# Designing a minibinder against a Vibrio porin family protein

The target was a porin family protein from Vibrio.

Target sequence: MKKTLLIPMLALFASSTTFANSLVYGGASAGSSEYLNDKSVSYSLYVGTGVIPFLGIEGGYTDFGKFDAAGGDIQAEAAYGALRPNVTFGPLQIYAKLGVNSWVLEGDAGVNIEDDDGVDEMWAVGADYAMFGPMALGIEYSNYSFGNKDVKSINATATFYFF

Starting sequence of the 67-residue binder: DHHKREKRRAKIRIFLYSVLLLISTVPTIALKIFPEYYGPEAPEMIKFLLEIHPELIEKIIKDLEIN

All structures and binding outcomes here came from a structure prediction model, and none was measured in the lab.

## Trial 1: I12→M

The first substitution replaced I12, in the binder's first helix, with methionine. The starting design had no reliable docked position, so no contacts could be assigned to the isoleucine.

The modelled interaction got much stronger. The binder now settled into a defined position, with M12 against E77, A78, A79 and V104 on the target's strands. Methionine is longer and more flexible than the β-branched isoleucine, which may have let it spread over this shallow patch. The variant became the parent sequence, the best design so far and the basis for further substitutions.

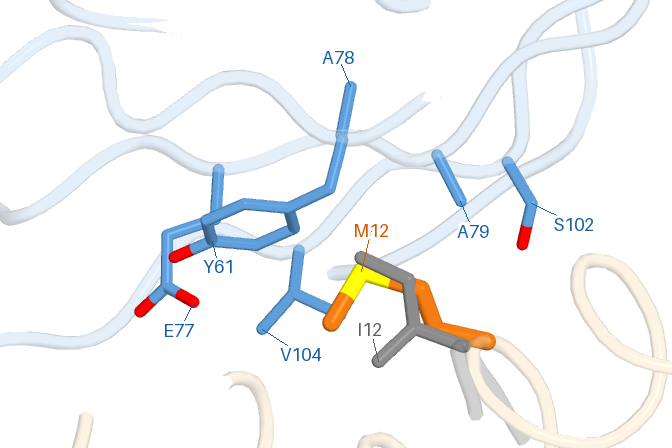
I12→M near target residues E77, A78, A79 and V104, with the old side chain in gray, the new one in orange and the target's residues in blue. Dashes in these pictures mark polar contacts in a single prediction; the text follows the consensus of the predictions, so the two can differ.

## Trial 2: I66→A

Binder residue I66, at the far end of the second helix, had no consistent contact with the target. Trimming it to alanine left predicted affinity about where it was. A66 made no lasting contact either, so the extra bulk apparently added little. The parent sequence kept I66.

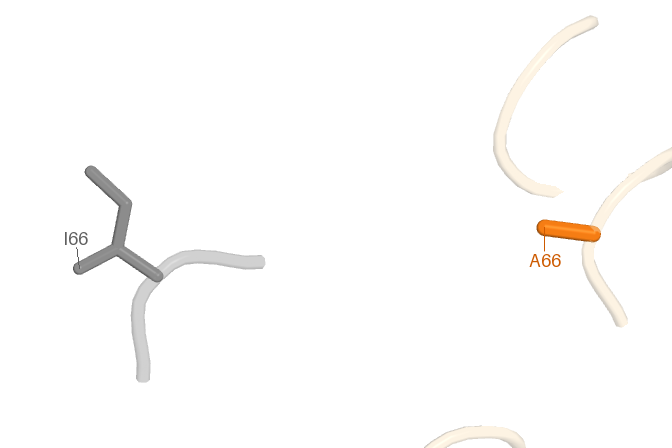
I66→A, with the old binder overlaid on the new pose and no target residue near enough to show.

## Trial 3: F48→H

Histidine, a more polar ring, replaced F48, another second-helix residue without a regular partner on the target. Predicted binding hardly moved. H48 also stayed off the target, and although binder V26 lost its packing against target V51, the loss had no evident cost. The substitution was dropped.

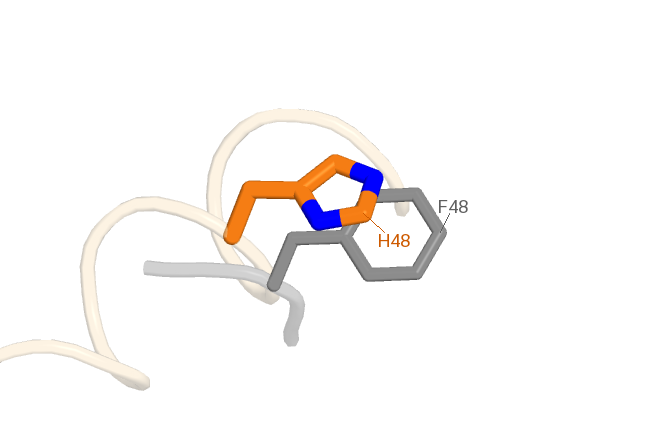
F48→H, with the old binder superimposed on the new pose and no target residue within drawing range.

## Trial 4: R5→D, L16→M and A42→I

In the binder's first helix, R5 had rested against target E106 and D115, forming a salt bridge with D115 and a hydrogen bond to the backbone of G107. L16 had lain on target G60 and A79, while A42, in the second helix, only grazed target L23.

Together, the substitutions were predicted to diminish binding sharply, and the model could no longer place the binder with confidence. Charge reversal was a plausible cause, since D5 would bring a negative charge to an already acidic patch. None of the three was tested alone, however, so the blame could not be assigned. All were discarded.

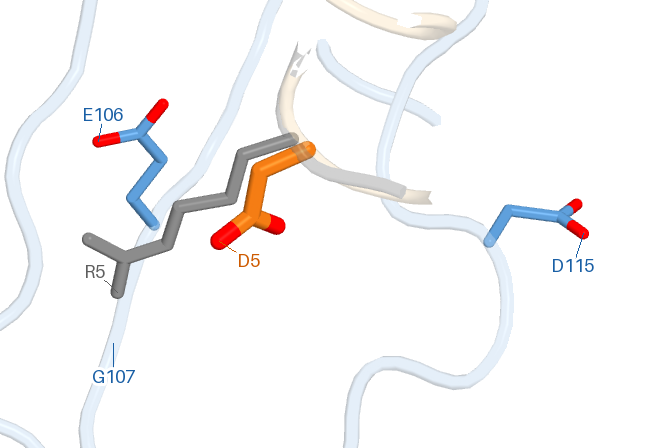
R5→D, shown with target residues E106, G107 and D115.

## Trial 5: R8→N, R9→L and I46→M

Binder R8 had lain along target D115, D116 and D117, making a salt bridge with D117. Its neighbor R9 had formed salt bridges with target E77 and E106, and second-helix I46 had brushed target L23.

This combination was expected to reduce affinity severely. No dependable binding arrangement remained. Removing two positive charges that faced acidic residues may have undone the docking, though the methionine could also have contributed. The parent sequence stayed as it was.

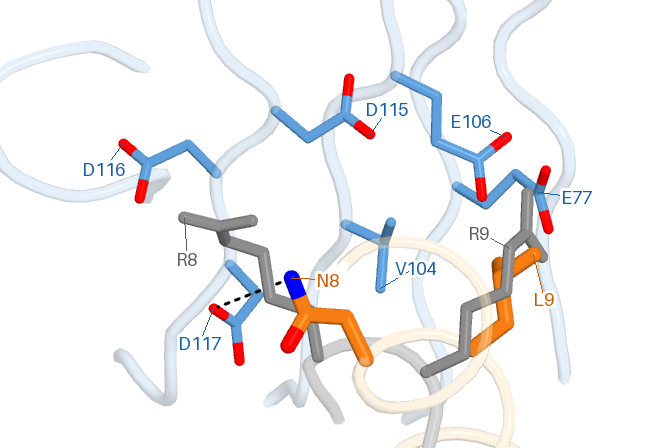
R8→N and R9→L beside target residues E77, E106, D115, D116 and D117.

## Trial 6: R8→M

Here binder R8 alone was replaced, putting methionine in the place of the arginine that paired with target D117. The modelled interaction was about as strong as before.

M8 lost the salt bridge but still lay along target D115 to D117 and also reached V104, while binder K4 gained a hydrogen bond to the target's D115 backbone. The charge at position 8 therefore seemed dispensable, at least with a long side chain in its place. That shifted some suspicion for trial 5 toward R9→L, without clearing the shorter asparagine or I46→M. R8 was retained.

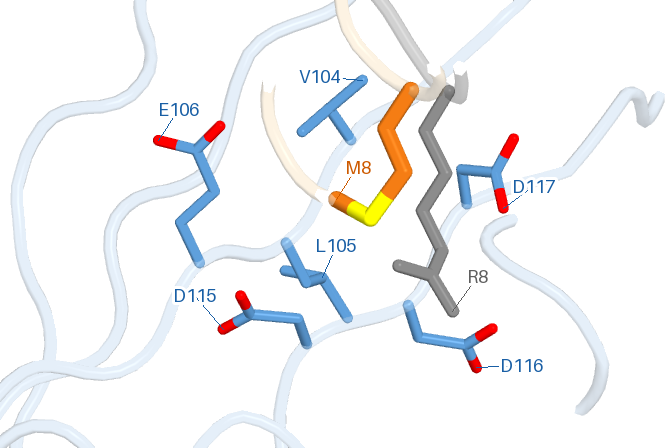
R8→M alongside target residues V104, D115, D116 and D117.

## Trial 7: A30→K

Farther along the binder's first helix, A30 made only glancing contact with target V51. Lysine in its place was predicted to boost binding.

K30 packed against target L23 and hydrogen-bonded to the backbone of G50, and binder P27 picked up a contact with target V24. Lysine probably helped through its reach, offering a hydrocarbon stem for packing and an amino group for a backbone carbonyl. K30 joined the parent sequence.

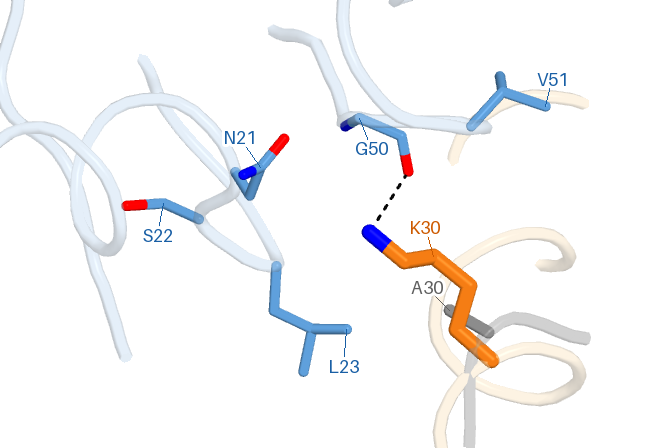
A30→K near target residues S22, L23, G50 and V51, with the old binder overlaid on the new pose.

## Trial 8: P27→Q

About one helical turn back, binder P27 sat against target L23, V24 and T49. Exchanging it for glutamine was expected to enhance affinity.

Q27 kept the packing with L23 and T49 and added a hydrogen bond to the backbone of L23, something proline's side chain cannot do. Binder K30 also gained hydrogen bonds to target T49 and the S22 backbone. These polar contacts may have explained the gain, along with a more regular helix once the proline was gone. Q27 was carried forward.

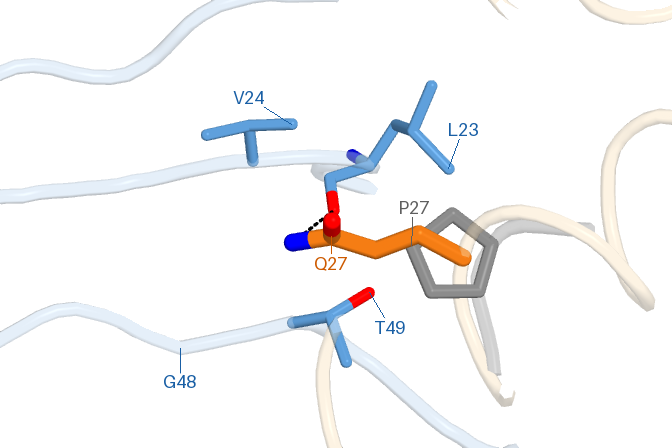
P27→Q among target residues L23, V24, G48 and T49.

## Trial 9: V19→T

Binder V19, midway along the first helix, rested on target G81. Threonine has nearly the same shape, with a hydroxyl in place of one methyl group.

The modelled interaction got weaker. T19 only skimmed target E58, G59, Y80 and G81. A hydroxyl with no hydrogen-bonding partner may have been a less snug fit over the glycine, although one comparison could not show how general that cost was. Valine stayed.

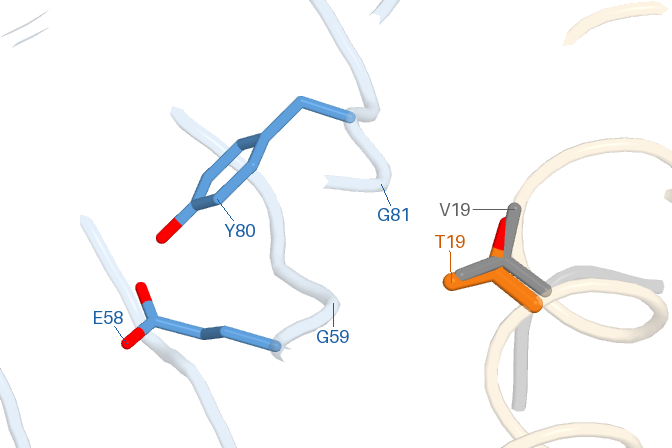
V19→T facing target residues E58, G59, Y80 and G81.

## Trial 10: E41→Q, P54→K and I66→L

All three positions lay in the binder's second helix, and none of the original residues touched the target consistently. As a group, the substitutions were predicted to boost binding.

The contacts did not explain why. None of the new residues engaged the target steadily, and binder K30 even lost its hydrogen bond to target T49. Removing a helical proline or making the binder more positive toward an acidic target might have helped, but no single substitution could be credited. All three entered the parent sequence.

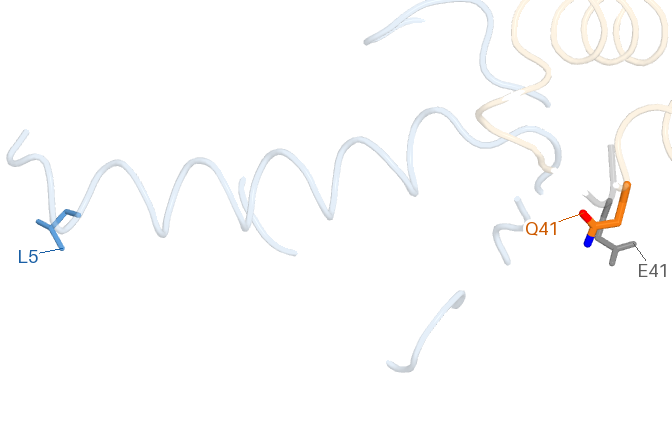
E41→Q, shown with target residue L5.

## Trial 11: V19→T

Threonine was tried again on the updated parent sequence, where binder V19 still lay on target G81. This time, predicted affinity was essentially unchanged.

T19 made the same faint contacts with target E58, G59, Y80 and G81, so they did not account for the different outcome. Any penalty for the hydroxyl seemed to depend on the rest of the design. V19 remained.

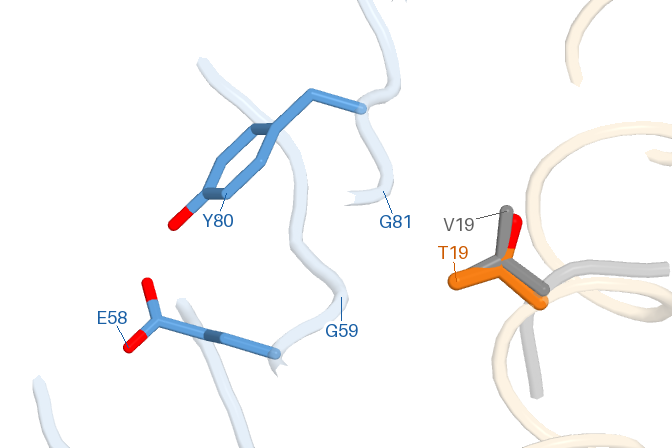
V19→T in the updated binder, with target residues E58, G59, Y80 and G81.

## Trial 12: K47→E

This substitution reversed the charge of binder K47, a second-helix residue with no stable target contact. Little change in affinity was expected from it. E47 likewise found no partner, which suggested that making the binder more negative was not costly at every position. It was not adopted.

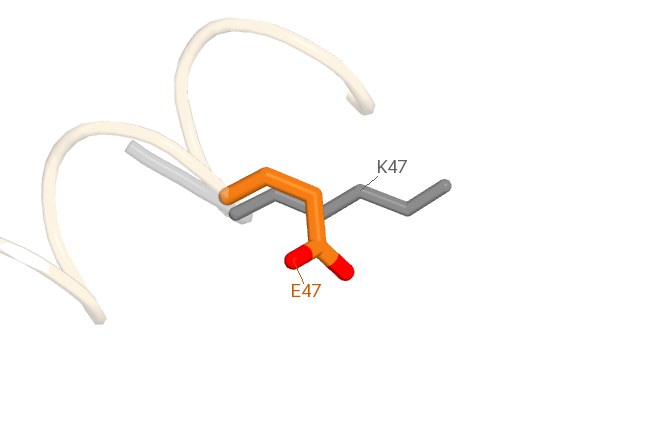
K47→E, with no target residue close enough to appear.

## Trial 13: V19→I

Isoleucine added one carbon to binder V19, the side chain covering target G81. The modelled interaction held steady. I19 packed on the same glycine and gained no other partner, so the site appeared to tolerate extra bulk without rewarding it. The parent sequence kept valine.

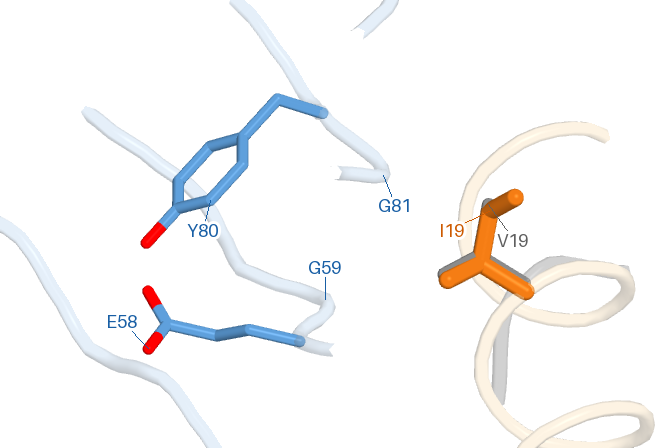
V19→I opposite target residues E58, G59, Y80 and G81.

## Trial 14: I52→V

Binder I52, in the second helix and without persistent target contact, was shortened to valine. Predicted binding stayed level. V52 did not engage the target either, and the missing carbon presumably mattered little to the fold. I52 was kept.

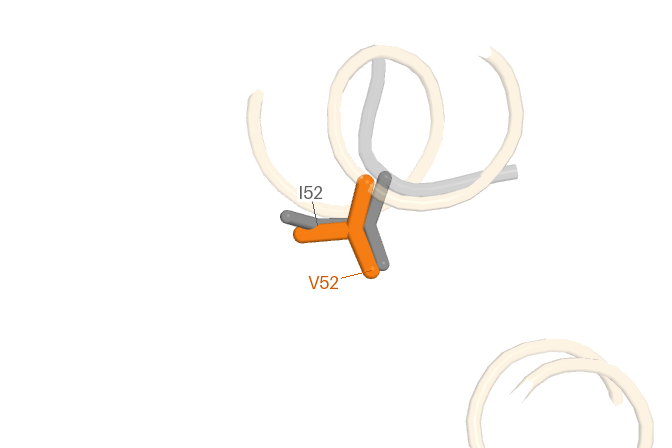
I52→V, with no target residue nearby to draw.

## Trial 15: L22→F

Binder L22, in the first helix, leaned on target I57. Swapping in phenylalanine was predicted to make no appreciable difference to binding.

F22 still packed against I57. Binder V26 gained contact with that residue too, and K30 recovered its hydrogen bond to target T49. Meanwhile, binder I23 lost target V47, and binder Y38 lost target F163. The larger ring seemed to trade some contacts for others, and it was not carried forward.

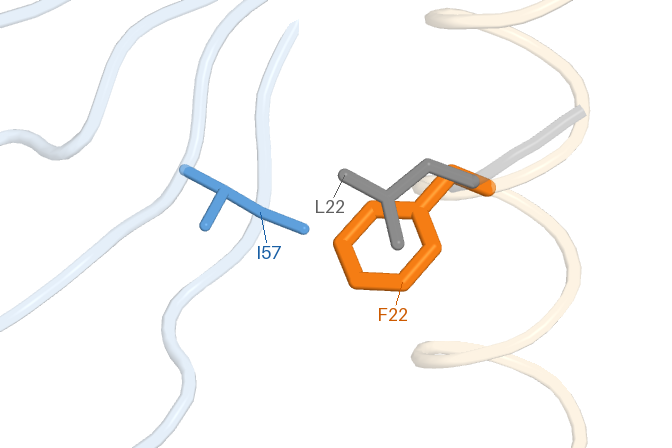
L22→F next to target residue I57.

## Trial 16: D1→N

Asparagine removed the negative side-chain charge of D1, at the binder's N-terminal tip, which had no regular target contact. Expected affinity was much the same. N1 formed no lasting contact either, probably leaving its charge state of little consequence. The parent sequence was unchanged.

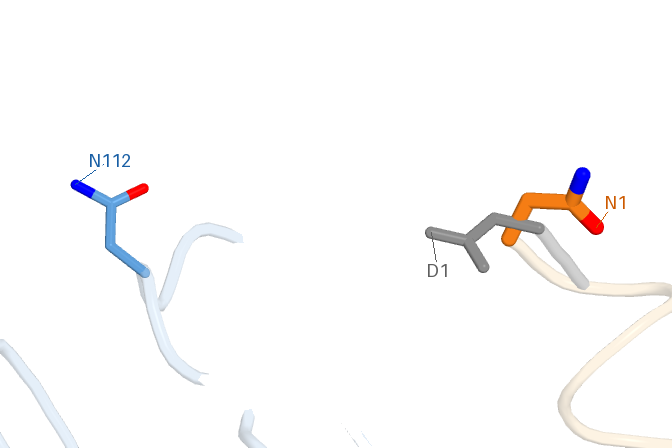
D1→N, shown with target residue N112.

## The final design

The best design was the one from trial 10, carrying I12→M, P27→Q, A30→K, E41→Q, P54→K and I66→L. Its modelled interaction was much stronger than that of the starting design, and its interface was predicted with confidence.

Final sequence: DHHKREKRRAKMRIFLYSVLLLISTVQTIKLKIFPEYYGPQAPEMIKFLLEIHKELIEKIIKDLELN

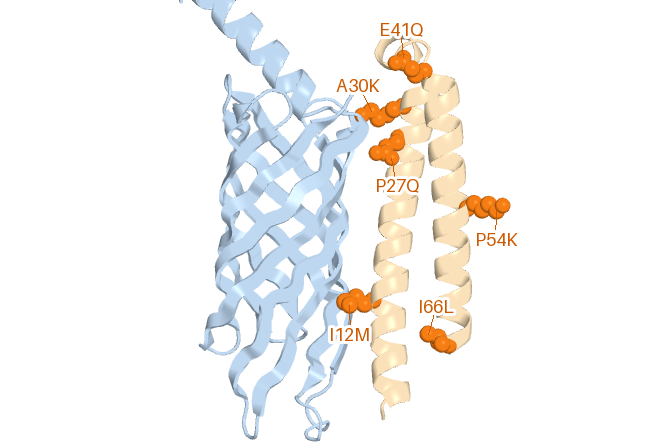
The whole final complex, with the target in pale blue, the binder in pale orange and the side chains that differ from the start as orange spheres.

## What this target wants from a binder

The predictions favored a long helix laid across the target's strands, with positive charge at one end. There, binder R5, R8, R9 and K11 formed salt bridges with the acidic cluster of target E77, E106, D115 and D117. Position 8 also accepted methionine.

The middle of the helix called for nonpolar side chains. Methionine at binder position 12, lying over target E77, A78, S102 and V104, gave the largest predicted gain. Binder F15, L16 and V19 covered a surface rich in small residues, including target G60, A79 and G81, while binder L22, I23 and V26 packed around target V47 to V51 and I57. Extra bulk at positions 19 and 22 brought no predicted benefit.

At the far end, the predictions favored long polar side chains able to reach the target's backbone, with binder Q27 bonding to target L23 and binder K30 to target S22 and G50. Binder L31, Y38 and M45 added packing around target L23 and F163. Single substitutions away from the interface were neutral, although the Q41, K54 and L66 combination helped for unclear reasons.

The predictions argued against returning to isoleucine at 12, proline at 27 or alanine at 30, and threonine at 19 was neutral at best. They also suggested avoiding an acidic residue at 5 or the loss of both arginines at 8 and 9, though those changes were only tested alongside others.